The binder covered a largely hydrophobic face of β-strands, with adjoining loops, on dTDP-4-dehydrorhamnose 3,5-epimerase from a Marinimicrobia bacterium.

Target sequence: MRRDEDGYNGFGEAYFSTVDQGEIKAWKKHRTMYCNLVVIEGEVKFNLFDDRQTSQTQSQNMSLLLSRNNYARLTIPPHIWFGFKGLGQNNVILNMASLIYDPEEVINLHLNNSIIPNIDW

Starting minibinder, 89 residues: GLKVRIRLRPDPESNGGERLTIRLRAEDEEMEEDGEVSDFKQAIKAMRSMARKLRDKLSDKEFELVERMIDALEEAFEWMFDEAVELDD

Computed backbone of the complex, before any changes:
Amino acid sequence: MRRDEDGYNGFGEAYFSTVDQGEIKAWKKHRTMYCNLVVIEGEVKFNLFDDRQTSQTQSQNMSLLLSRNNYARLTIPPHIWFGFKGLGQNNVILNMASLIYDPEEVINLHLNNSIIPNIDW
Amino acid sequence: GLKVRIRLRPDPESNGGERLTIRLRAEDEEMEEDGEVSDFKQAIKAMRSMARKLRDKLSDKEFELVERMIDALEEAFEWMFDEAVELDD
């Protein structure tokens, strides 16, 4: 069942990861998994891109800076490309994933690719 | 990397993911507890207890980060079980 019908996307696992200052981890897209992300240390820039053909936000990008001082939960639904860049000296992200790890769930694109326009990082 | 790593994942023997394993690792020490997803408050309590056992191996700043990690998990679980709202569209 699609989780959005009752507003809850499930719990698969939770973990913490780091991203070094200046490091970019992009681009990933999930087939069915929701990611709920919180930045608990440092500052991280997120870029999202919607390439879904039937979406109201098709071909749009979104940038968001999260930190302890700009604190929020970022929910990335399935089918949305995303990446992030570490800006602080020590950057820590909580990931609350709706599914356990499955290598078939993630789709990757190279940072420079023909689908996602060049985005300032 | 992180000096203290915290991970929660389903018990592979659990049907439907009701049970989880809490793993907390610092350098050459690992601590593990089992819990239930529906009783996340006990999981949080276990994590705080495990973190305190590592207190002497951590600087004040490192311990503060571990406490923030546990606080963030508690907030995330409270959101997950207390909100019954559409998350998108």

The binder's first strand paired with the target backbone at A14, while its second helix lay across target F11, F16, I40, L94 and M96. All structures and binding effects described here were model predictions, and experiments might show otherwise.

L65→K + R68→P, applied to the starting design, yielded a much looser predicted binder. Binder K65 took over the salt bridge to target E41, but P68 made no lasting contact and the binder shifted, pulling its L2 off target F16, T18 and V92. Proline may have distorted the second helix.

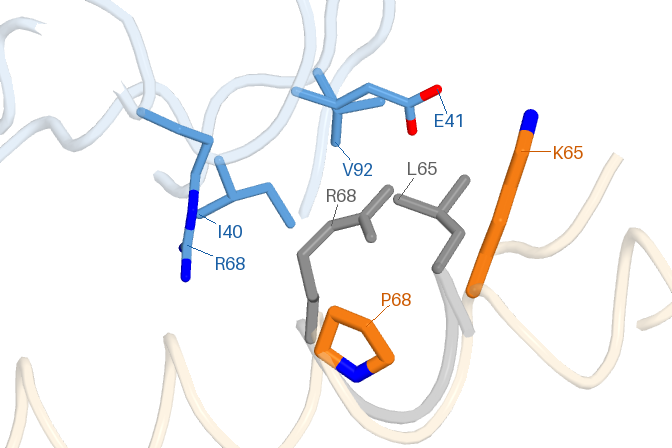
R68→P and L65→K beside target I40, E41, R68 and V92, with old side chains gray, new ones orange and target residues blue. In every panel, a dashed line is a polar contact in that particular model; the text goes by what most predictions agree on, which may be fewer bonds.

For the L8→I + A84→M mutant, the predicted affinity improved. Binder I8 kept the backbone hydrogen bond to target A14 and added packing against target F11, while binder M84 reached target Y8, which alanine had not. Either hydrophobic contact could have helped, and both substitutions were carried forward.

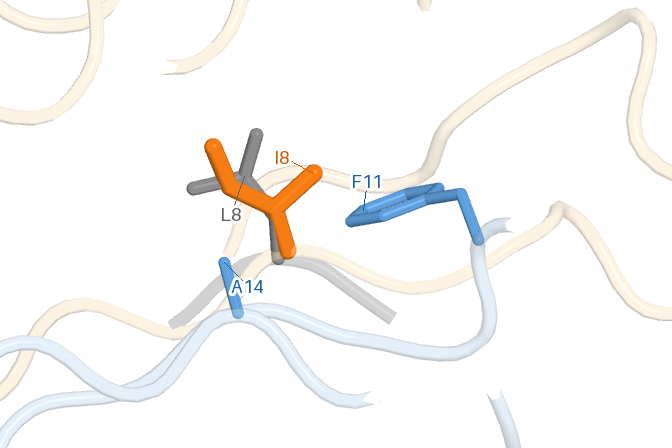
L8→I beside target F11 and A14.

The R9→N + R68→T mutant was expected to bind far less strongly than the running best. Binder position 9 only grazed the target before and after, whereas the short, neutral T68 gave up the salt bridge to target E41. That loss may have prompted the accompanying shift in pose.

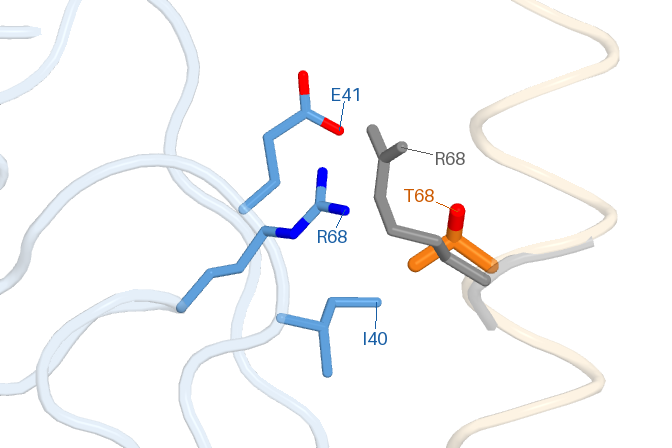
R68→T with target I40, E41 and R68.

The binder with L65→K + L73→F + F77→Y substantially underperformed the running best in the model. K65 traded packing on target E41 and V92 for a hydrogen bond to N90, F73 still met target F16 and L94, and Y77 moved from target F11 to M96. The binder was displaced, possibly by the added bulk.

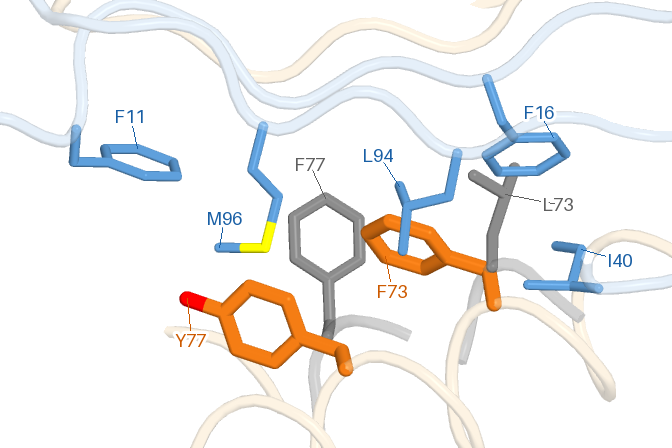
L73→F and F77→Y near target F11, F16, I40, L94 and M96, with the old binder laid onto the new pose.

Taken together, L2→E + I6→E + R68→Q were predicted to disfavor binding strongly, and the mutant could not be placed reliably. Binder L2 and I6 had both rested on target F16, a poor partner for carboxylates, and glutamine lacked the charge to complement target E41. Any of these changes might have been responsible.

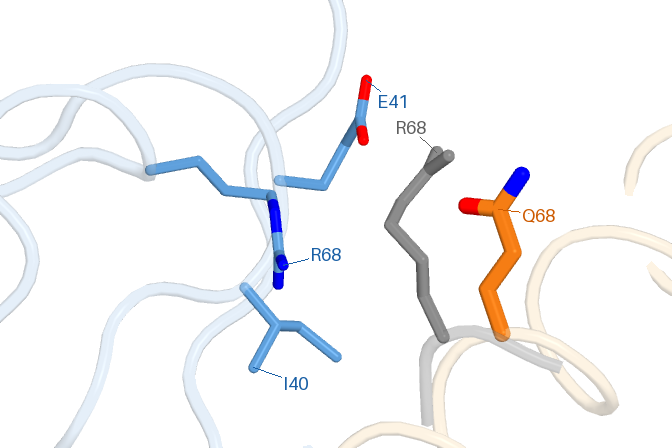
R68→Q near target I40, E41 and R68.

R9→I + L20→P yielded a looser modelled binder. Binder position 9 lost its marginal contacts, and position 20 no longer packed against target F11. Proline may have disrupted the second strand; the binder settled differently, with its D11 against target S17 and T18.

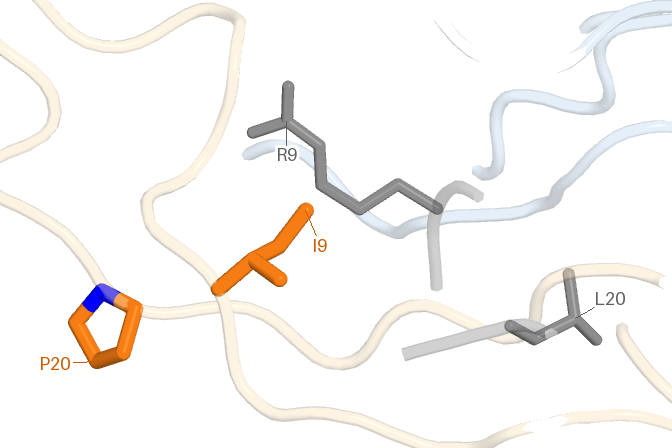
R9→I and L20→P, with the old binder laid onto the new pose and no target residue near enough to draw.

For G1→M + A72→L + L73→Q, the computed affinity declined sharply, and no dependable binding mode emerged. Binder G1 and A72 had only brushed the target, but L73 had sat on target F16 and L94. A polar amide probably suited that patch poorly, although crowding by the new leucine was also possible.

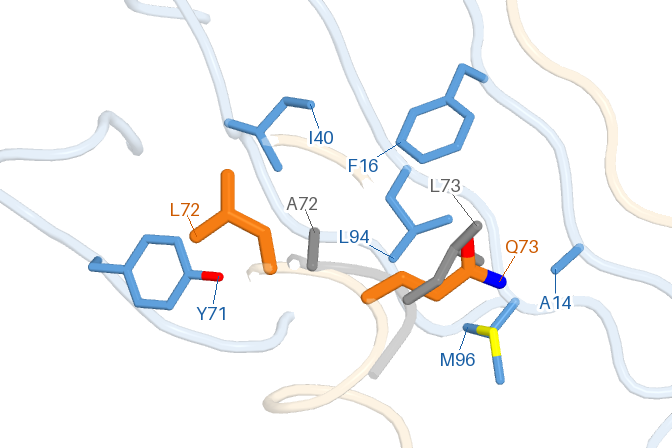
L73→Q and A72→L, laid onto the earlier pose, near target A14, F16, I40, Y71, L94 and M96.

The I8→V + T21→I + A76→Q mutant was predicted to bind more strongly and became the running best. Where binder A76 had touched only target M96, glutamine also reached target L94 and hydrogen-bonded to R73, plausibly the main gain. Binder V8 kept its backbone pairing but left target F11, and binder I21 made no persistent contact.

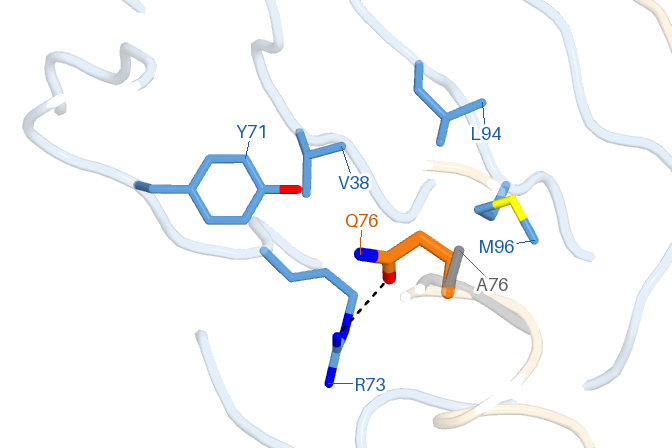
A76→Q among target V38, Y71, R73, L94 and M96.

The binder with V8→I + R68→K + W79→Q fell far short of the running best in predicted binding. Binder W79 had spanned target G7, Y8, N36 and R73, whereas glutamine scarcely reached R73, probably a costly loss of surface. Binder I8 regained target F11 but lost the backbone bond to A14; K68 preserved the salt bridge.

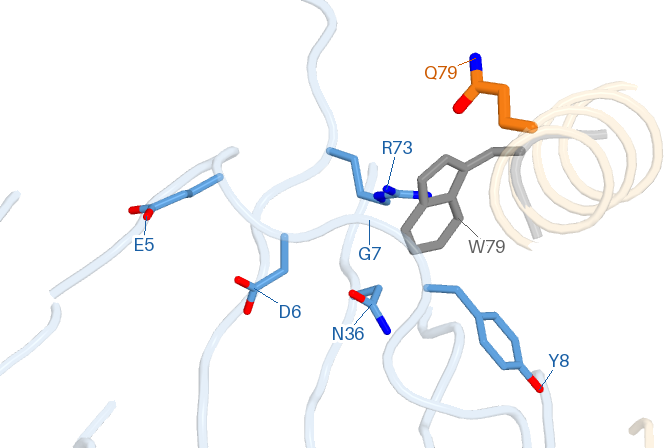
W79→Q with target E5, D6, G7, Y8, N36 and R73.

As a pair, R7→L + Q76→A appeared to disfavor binding in the model. Binder L7 packed against target E13, but A76 surrendered the hydrogen bond to target R73 and the contact with L94. This supported a role for glutamine at position 76 without isolating it.

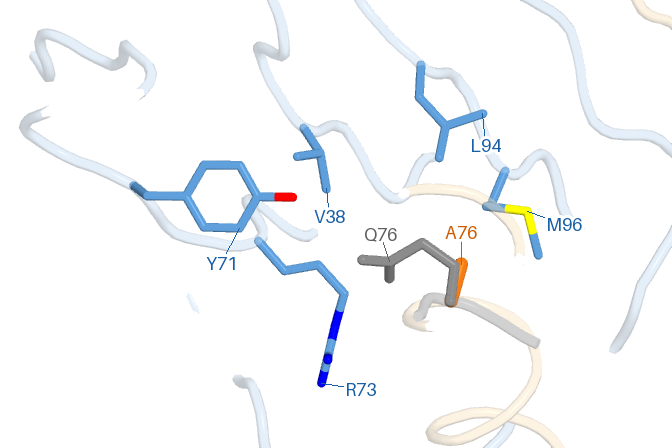
Q76→A beside target V38, Y71, R73, L94 and M96.

R9→I + Q76→F, applied to the running best, yielded a much looser predicted binder. Binder F76 touched target F11, N36, R73 and M96 but could not keep glutamine's hydrogen bond, and binder I9 lost target E13 and I100. The backbone bond to target A14 also disappeared, suggesting that the extra packing came at the expense of strand pairing.

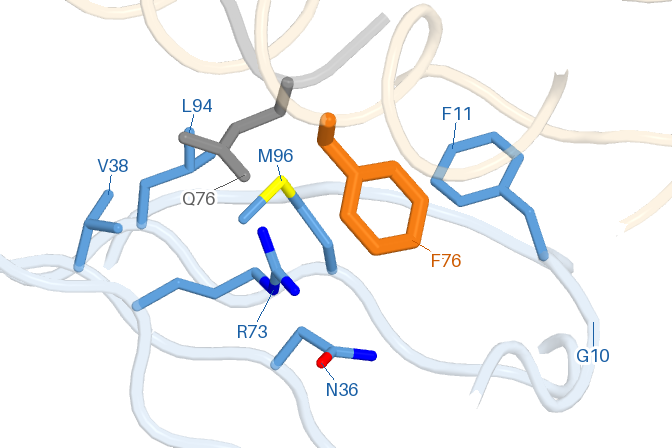
Q76→F among target G10, F11, N36, V38, R73, L94 and M96.

For the R9→M + L20→K + M80→L mutant, the modelled affinity dropped steeply. Binder M9 lost target E13 and I100, K20 lost target F11, and L80 retained target Y8 and F11 but not M96. The pose changed, perhaps partly because a charge had replaced a hydrophobic partner of F11.

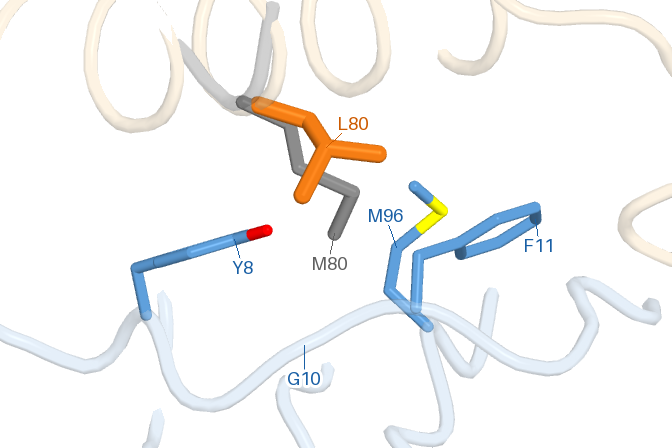
M80→L near target Y8, G10, F11 and M96.

The P10→K + L58→M + R68→K mutant was expected to bind more strongly, and all three substitutions were kept. Binder K10 hydrogen-bonded to the backbones of target F11 and G12; unlike proline, lysine has a backbone NH, which plausibly extended the strand pairing. Binder K68 maintained the salt bridge to target E41, and M58 stayed out of the interface.

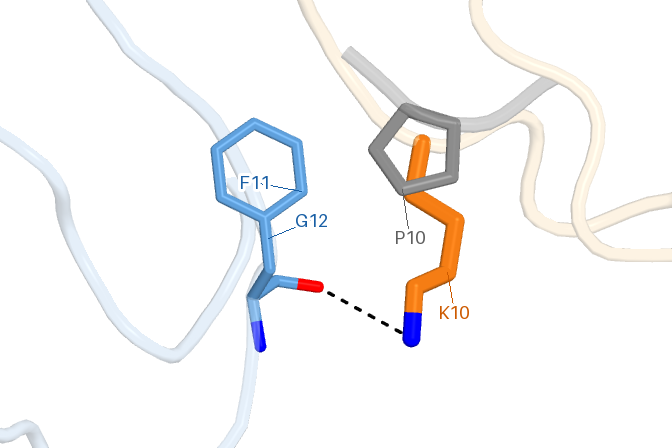
P10→K beside target F11 and G12.

The binder with R7→P + L65→K + M69→R greatly underperformed the running best in the model and found no reliable placement. Binder R7 had formed a salt bridge with target E13, L65 had been peripheral, and M69 had rested on target F16 and I40. Proline in the pairing strand and a charge on that hydrophobic patch were both plausible causes.

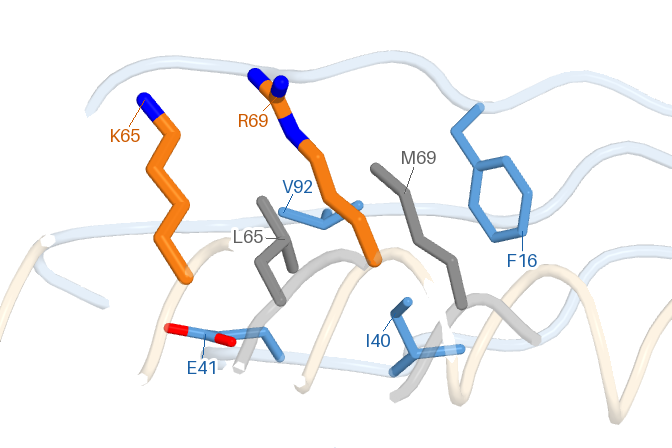
M69→R and L65→K, laid onto the earlier pose, near target F16, I40, E41 and V92.

In combination, V8→L + L73→F + Q76→E were predicted to disfavor binding strongly. Binder L8 gained target F11, F73 added target A14, and E76 formed a salt bridge with target R73 and a hydrogen bond to Y71, which binder E75 released. These mostly richer contacts did not explain the result.

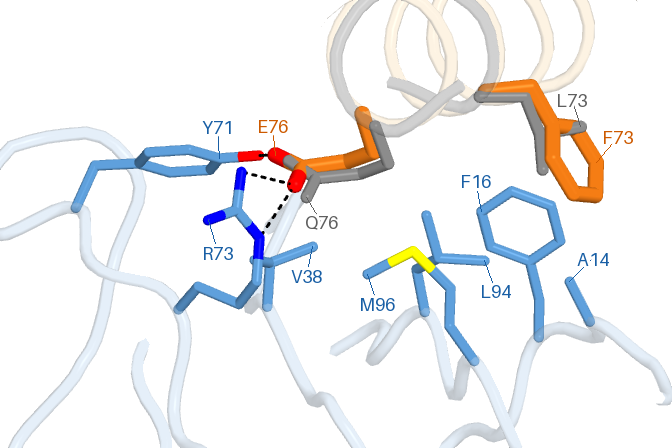
Q76→E and L73→F among target A14, F16, V38, Y71, R73, L94 and M96.

L73→K + F81→L yielded a far looser computed binder, whose position on the target was uncertain. Binder L73 had covered target F16 and L94, and binder F81 had met target F11. Burying a charged amine was probably costly, though the smaller side chain at position 81 may have contributed.

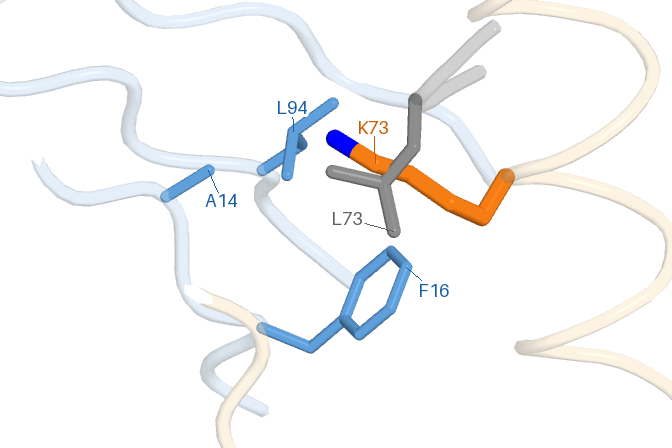
L73→K near target A14, F16 and L94.

The best design overall carried L8→V + P10→K + T21→I + L58→M + R68→K + A76→Q + A84→M. It had a confidently modelled interface and was predicted to bind far better than the starting design.

Final sequence: GLKVRIRVRKDPESNGGERLIIRLRAEDEEMEEDGEVSDFKQAIKAMRSMARKLRDKMSDKEFELVEKMIDALEEQFEWMFDEMVELDD

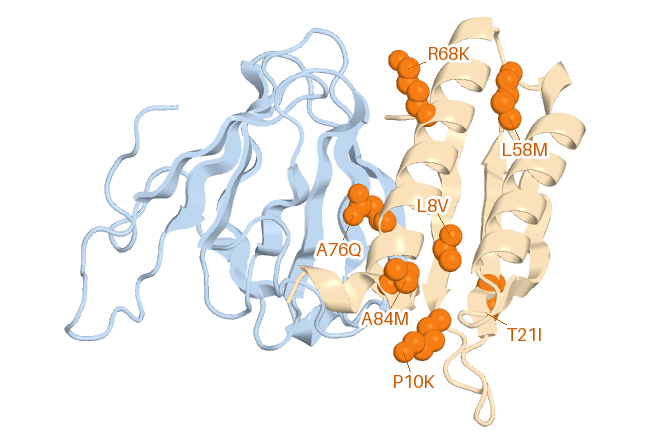
The final complex, with the target pale blue, the binder pale orange and side chains that differ from the start as orange spheres.

The predictions favored a binder strand paired with the target backbone at A14 and G12, through valine at position 8 and lysine at 10. They also favored hydrophobic cover for two target rings: binder I6, M69 and L73 on F16, and binder L20, F77, M80 and F81 on F11. Around that core, the preferred side chains were a cation at 68 for target E41, glutamine at 76 for target R73, and tryptophan at 79 across target G7, Y8, N36 and R73. Although no substitution was tested alone, the predictions argued against polar or charged replacements facing either ring, phenylalanine at binder positions 73 or 76, and new prolines in the binder's strands or interface helix.